# Editing a nanobody against a FkbM methyltransferase domain protein

The target is a methyltransferase FkbM domain-containing protein from Micromonosporaceae.

Target sequence: MERMRLPNGYDVMQLNAGETSLMYRNIVTGRAYLQHGVTLTPGGTVFDVGANVGVASLFFHWEAASRVFAFEPAPRCYQALAANFAEHRIRGAAYPFALSDRPGRAVLTNYPQITAMTSFHADRGYDEQLTRAFLANSGFDTDDIEEMVADRHDSETLTCELRTFSEVADELDGEPIDLLKINVEKAEVEVLRGIAERHWPTIRQVVVQLHDIGGRLHELRQELTERGYRVGVAQDPLLTGTDIFELFAVRPTGGAR

Starting nanobody, numbered sequentially along the chain: EVQLVESGGGVVQPGGSLRLSCAASGFTSDFILEYWYRQAAGIERELIARIDDYGVTEYVDSVKGRFTISRDNSENTMYLQMNSLRAEDTGLYYCAKHIPIGGILTLPIWGQGTLVTVSS

Predicted structure:
């Protein structure tokens, strides 16, 4: 991992300066998680699921002095995440396990050249098609695209620990959750299925980057609406024609009264 | 065709100066991060300077204060001004640039390099 100076004057430990620069542009400058009525309560508790090296966790820390609980199962990303928590004195904790629908262990597929595509549900053909769609939407022609993506999706496998949201939330004695941010590359439904019914009322806001595999977008939107959230849906213009969406869920009144 | 072409290398005496250029062609999108690397014979390529799309610069200690990375967006060209050159600065100098590919994903693109020789 390597130190990098961010545009706001702070340093970050990271593994891929290009990915980190783009995460800064989207999260910090573009405020990607604070869209469609999502806001941060000063000092509120945030779960950063799929934290990578922690740019989102840093954003929540800088923006609202949030108490951040971050989850990143890939060991090299976690090492950078933990270093960033320590250096910036982020309130909360960083964890080297993934959240899922059950405790246990699972195999994680890592793409060393594209760490943001690291996934429990890797499909090289699908993942390459996604990269091609991004490049085509950026204006590159087919021959350039094929040259640029050649051998970029080589992968390796890692075993990692799984826990549920509710196991971690129980350790926090039912503390209200201001924001649950989920960005875990196709495992997002499993994270949500790990939330016990007693914990749903404690979660004010949910932001999910979703792969709409098998109609997941419609089902998740309906489920969150039934739980009392107002739900907004967006798509990055560079993802036009893909199954990747952002879903923003906010409780309209802050609870039953 | 997407290309990065380095130029400005050559032979220079210790204490001299050179300005390297990295010209980009075949793109319609901005780069988010740009680098200079160097490679001496028998050694792995090392990062020496970096500039992001906000203009934030970083240097390794061995070149800090002597080298300056800059960018001219109107010409799609990045520069490395090298002053007070030393024999250990001899090597093949490469540029690399990252392009956004949507969301938080990027791909790096590399040039072919330009040779710098510092000899007395």

All structures and outcomes here come from computation, not experiment.

## Design 1: P108→K

Binder P108, in CDR3, only grazes target R152. How does P108→K affect recognition of the target?

Result: Predicted recognition suffers greatly. The variant cannot be placed reliably on the target, so repulsion between lysine and R152 is only a guess. The starting nanobody remains the parent sequence, the best so far and the basis for further edits.

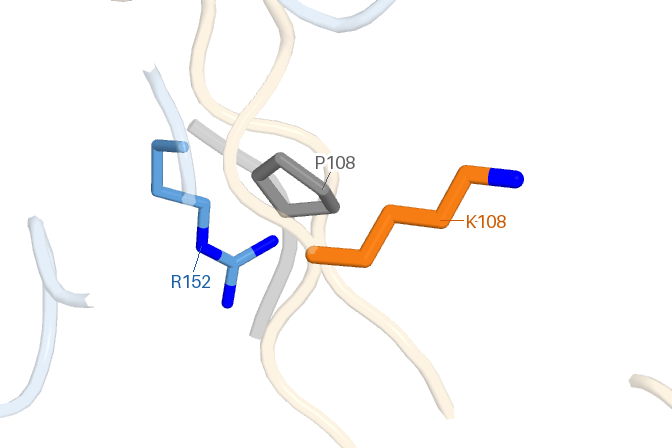
P108→K near target R152, with the variant laid onto the parent's pose (old side chain gray, new orange, target blue). Only one of the repeated predictions is pictured each time, with dashes for its possible hydrogen bonds; a bond that most other predictions lack is treated as absent in the text.

## Design 2: H98→D and L105→A

In CDR3, binder H98 rests against target G18, and binder L105 against target A116, M117 and F134. Do these edits together favour or disfavour binding?

Result: They strongly favour predicted binding, and both enter the parent sequence. D98 still meets G18, while A105 only brushes the target. Binder P100 shifts from target L22 to F134, and binder I101 trades F134 for I114 and T131. The loop may settle better with smaller side chains, but neither edit can be credited alone.

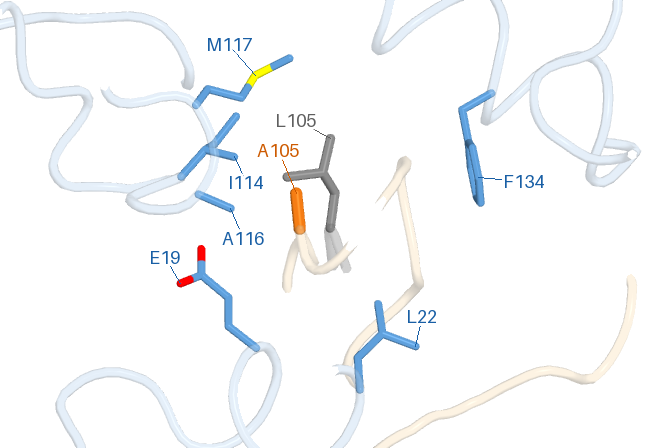
L105→A among target E19, L22, I114, A116, M117 and F134.

## Design 3: I104→F

Binder I104, in CDR3, touches target M23 and A116. Does the I104→F variant hold on as well as before?

Result: Yes, it is predicted to hold on better, and the edit is kept. F104 lies against target L22, M23, N26 and I27, suggesting that a broad ring covers this helix more fully.

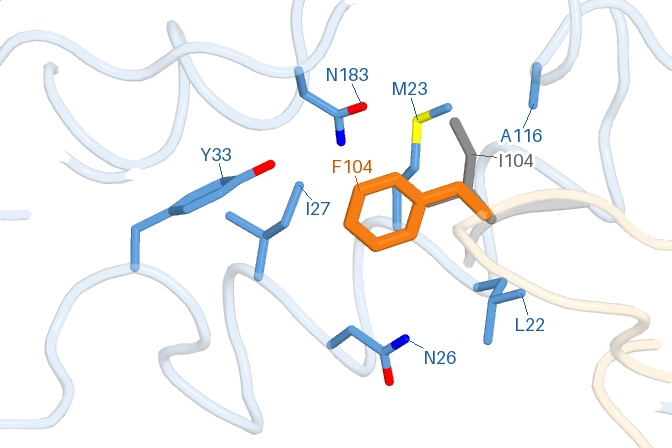
I104→F beside target L22, M23, N26, I27 and A116.

## Design 4: I101→F and L107→F

In CDR3, binder I101 contacts target I114, T131 and L135, and binder L107 contacts target I114 and R152. Are these phenylalanines expected to increase affinity?

Result: No, a decrease is expected, and both are dropped. Each ring finds partners, including target I114 and T131, but binder I99 loses target M148 and binder P100 loses target F134. The combined bulk may displace the loop.

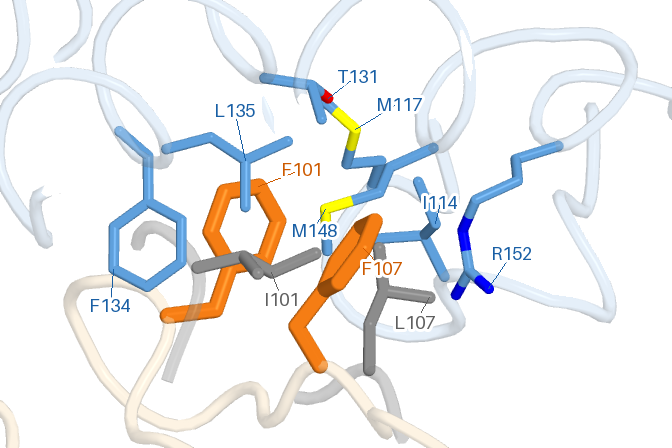
I101→F and L107→F among target I114, M117, T131, F134, L135 and R152.

## Design 5: I99→V

Binder I99, in CDR3, sits against target F140 and M148. Briefly, what does I99→V do to binding?

Result: Essentially nothing is predicted to change. Valine reaches the same hydrophobic partners, so the extra carbon seems dispensable. The parent sequence keeps I99.

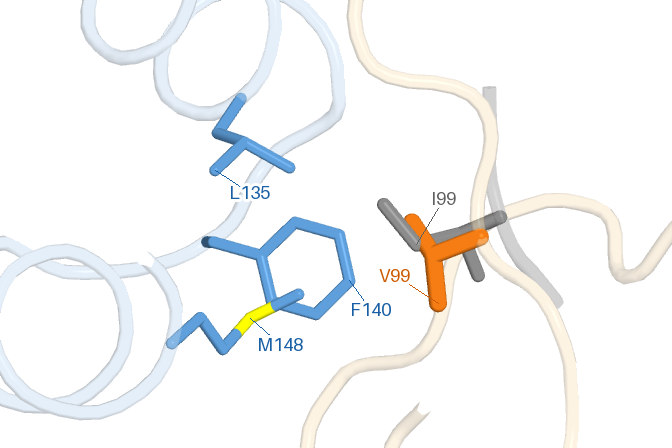
I99→V near target L135, F140 and M148.

## Design 6: L33→F

Binder L33, in CDR1, nestles against target A17, G18 and S21. What happens to recognition with L33→F?

Result: Modelled recognition suffers badly, so leucine stays. The ring keeps those contacts and adds target M4. The contacts alone do not explain the loss, though a rigid ring may fit poorly so close to a helix.

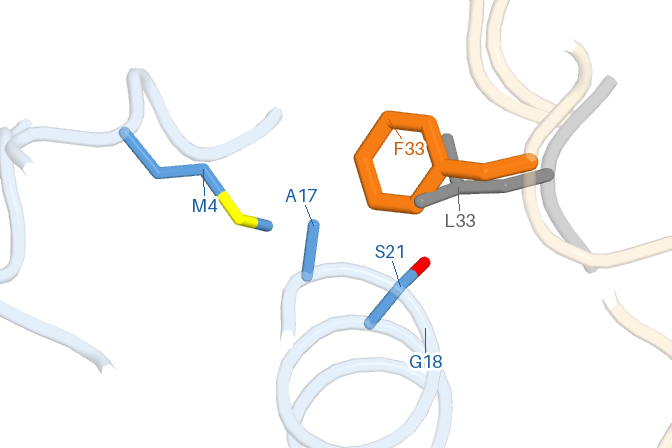
L33→F against target M4, A17, G18 and S21.

## Design 7: L33→Y

Binder L33 again starts against target A17, G18 and S21. Does L33→Y favour or disfavour binding?

Result: It strongly disfavours predicted binding and is discarded. Tyrosine reaches target M4 but loses G18, and binder D30 loses its salt bridge to target R25. With both aromatics faring poorly, ring bulk is a likelier problem than the hydroxyl.

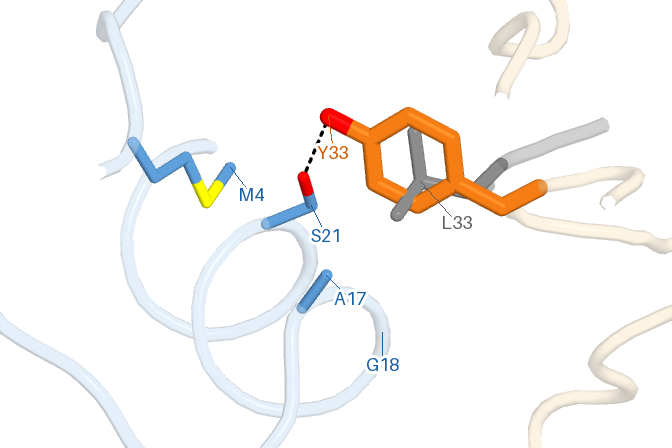
L33→Y against target M4, A17, G18 and S21.

## Design 8: F27→K

Binder F27, in CDR1, leans on target F140. Does the F27→K variant grip the target as well?

Result: Yes, about as well in the prediction. Lysine merely skims target G139, so the lost aromatic contact apparently contributes little. The parent sequence is unchanged.

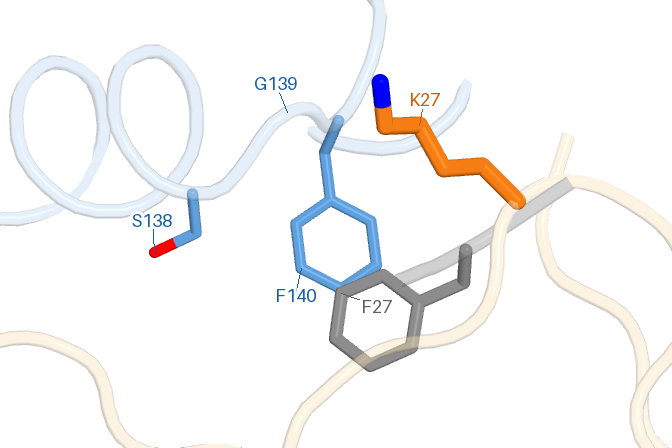
F27→K near target S138, G139 and F140.

## Design 9: L107→V

Binder L107 lies against target I114 and R152. Is L107→V expected to raise affinity?

Result: No, little change is expected, and L107 stays. Valine keeps R152 and exchanges I114 for target M148, perhaps an even trade of hydrophobic contacts.

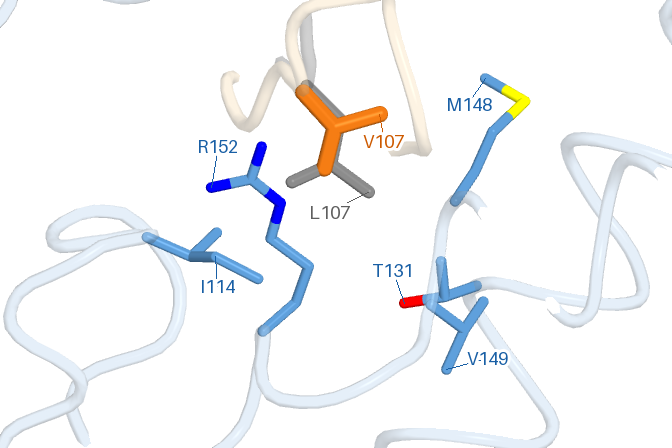
L107→V among target I114, T131, M148, V149 and R152.

## Design 10: F27→Y

Tyrosine adds a hydroxyl to binder F27, whose ring touches target F140. In short, how does binding respond?

Result: No real effect is predicted, and F27 remains. Tyrosine preserves the F140 contact. Together with the lysine variant, this suggests a tolerant position.

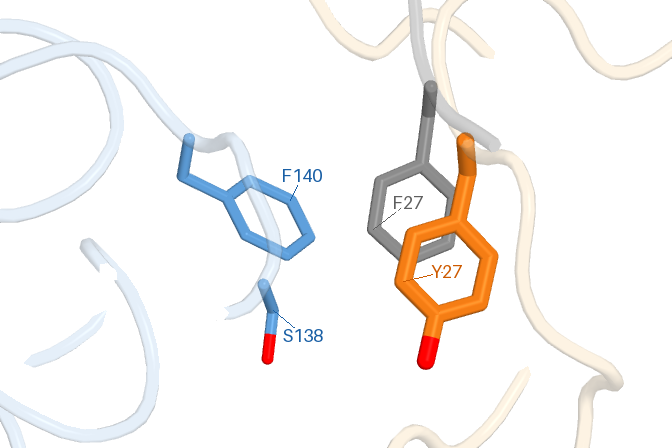
F27→Y beside target S138 and F140.

## Design 11: F104→V

Binder F104 spans target L22, M23, N26 and I27. How does F104→V change recognition?

Result: Computed recognition suffers, so phenylalanine is retained. Valine reaches only M23. Like isoleucine, it probably offers too little surface to cover this helix.

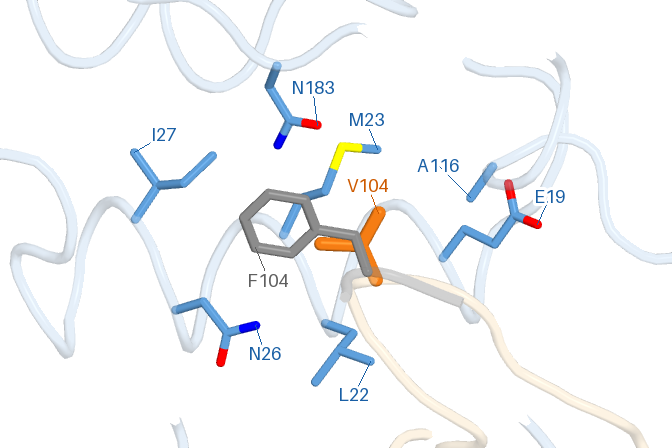
F104→V beside target L22, M23, N26 and I27.

## Design 12: D53→R

Binder D53, in CDR2, forms a salt bridge with target R25. Is D53→R favourable or unfavourable for binding?

Result: It is predicted to be unfavourable, and D53 stays. Arginine puts a positive charge beside R25, and neighbouring binder Y54 loses its contact with target Y24 and its hydrogen bond to T29. Turning attraction into repulsion is the likely cause.

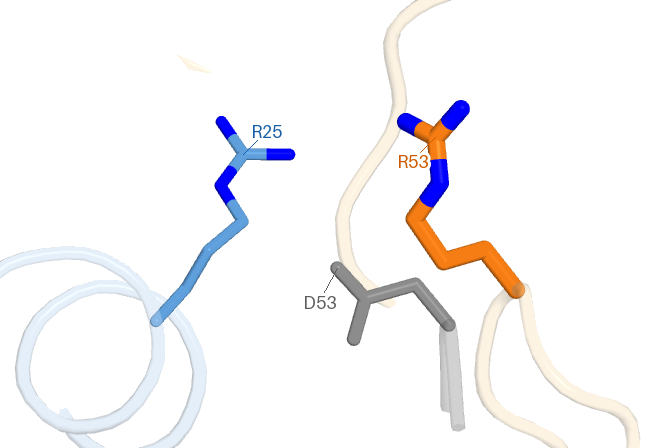
D53→R beside target R25.

## Design 13: I101→V and L107→K

Binder I101 touches target I114, T131 and L135, while binder L107 touches target I114 and R152. With both edits, does the nanobody hold on as well?

Result: Yes, its modelled hold is about the same. V101 keeps only L135, while K107 hydrogen-bonds to target H153 and the M148 backbone. Polar gains may offset lost packing. Neither edit is carried forward.

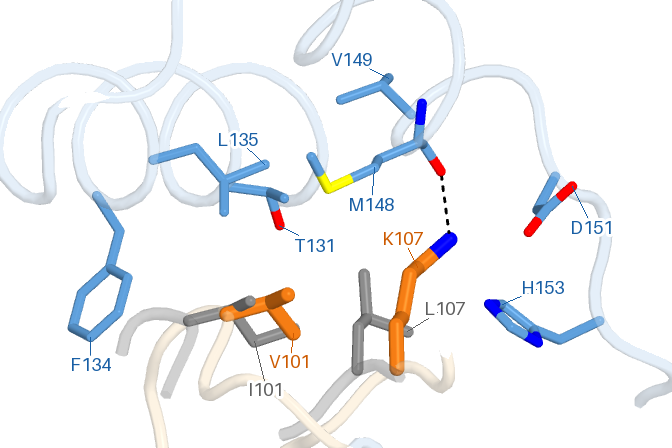
I101→V and L107→K among target T131, L135, M148 and H153.

## Design 14: A105→V

In the current parent sequence, binder A105 touches target M117. Should we expect higher affinity from A105→V?

Result: No, about the same affinity is expected, and alanine stays. Valine meets target I114 and F134 instead, and nearby contacts reshuffle, suggesting that the loop accommodates a little extra size.

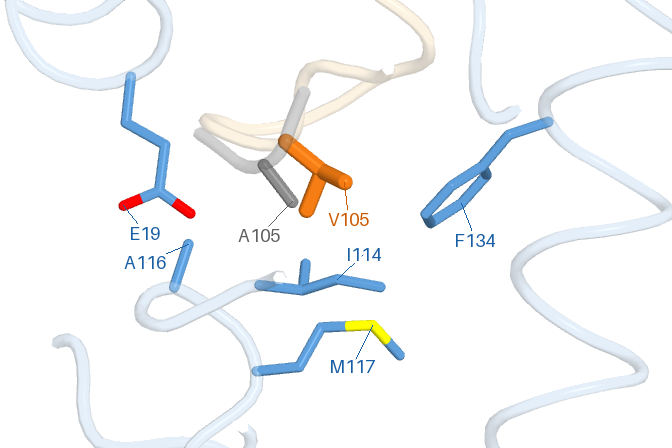
A105→V among target E19, I114, A116, M117 and F134.

## Design 15: P108→K

Binder P108 still makes only glancing contact with target R152. Briefly, what does P108→K do to binding?

Result: It improves predicted binding and joins the parent sequence. Lysine also hardly touches R152, but binder L107 moves from target I114 to M148. Direct contacts do not explain the reversal from design 1. Perhaps replacing rigid proline helps only once the rest of CDR3 has changed.

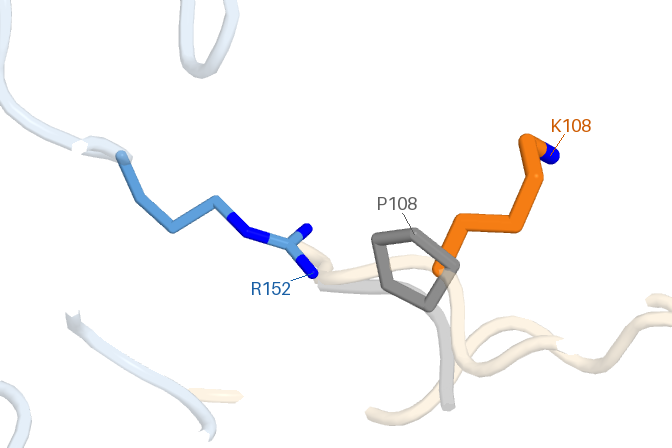
P108→K near target R152.

## Design 16: S29→K and I101→T

Binder S29, in CDR1, touches target F140, and binder I101 meets target I114, T131 and L135. How does this pair of edits affect recognition?

Result: Predicted recognition looks essentially the same, and neither edit is kept. K29 has no lasting target contact, and T101 retains only T131. Binder T28 now meets F140, which may partly compensate.

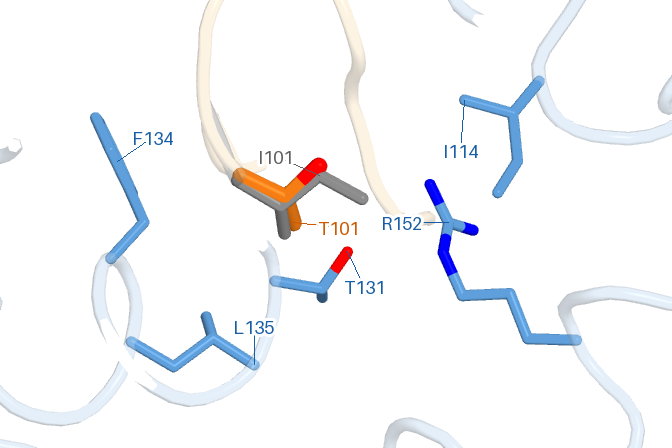
I101→T among target I114, T131, F134, L135 and R152.

## What this target wants from a binder

Design 15 is the best overall. It carries H98→D, I104→F, L105→A and P108→K, and is predicted to bind far better than the start, with a confidently modelled interface.

Final sequence: EVQLVESGGGVVQPGGSLRLSCAASGFTSDFILEYWYRQAAGIERELIARIDDYGVTEYVDSVKGRFTISRDNSENTMYLQMNSLRAEDTGLYYCAKDIPIGGFATLKIWGQGTLVTVSS

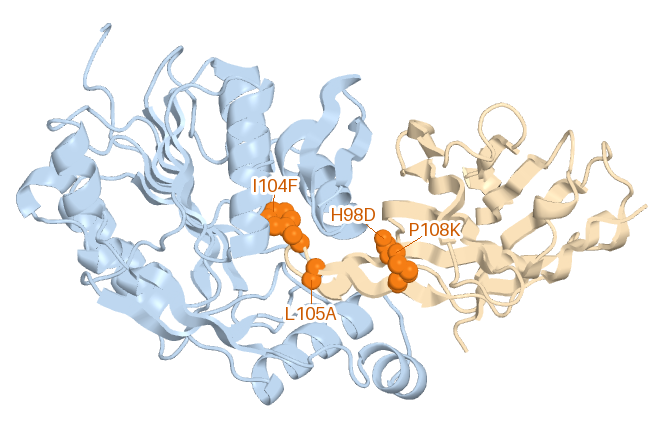
The final complex, with the target pale blue, the binder pale orange and the side chains that differ from the start as orange spheres.

The predictions favour a largely hydrophobic CDR3 laid across the target's helices, with phenylalanine at binder position 104 covering target L22, M23, N26 and I27. They favour binder D98 and A105 as a pair, and K108 in the edited loop but not the original one. Outside CDR3, they prefer leucine at 33 against target A17 and S21, and aspartate at 53 opposite target R25.

Binder position 27 appears tolerant, and valine serves about equally well at 99, 105 or 107. Smaller residues at 101 are tolerated in the pairs tried. The predictions argue against aromatic rings at 33, a positive charge at 53, smaller branched side chains at 104, and phenylalanines at 101 and 107 together.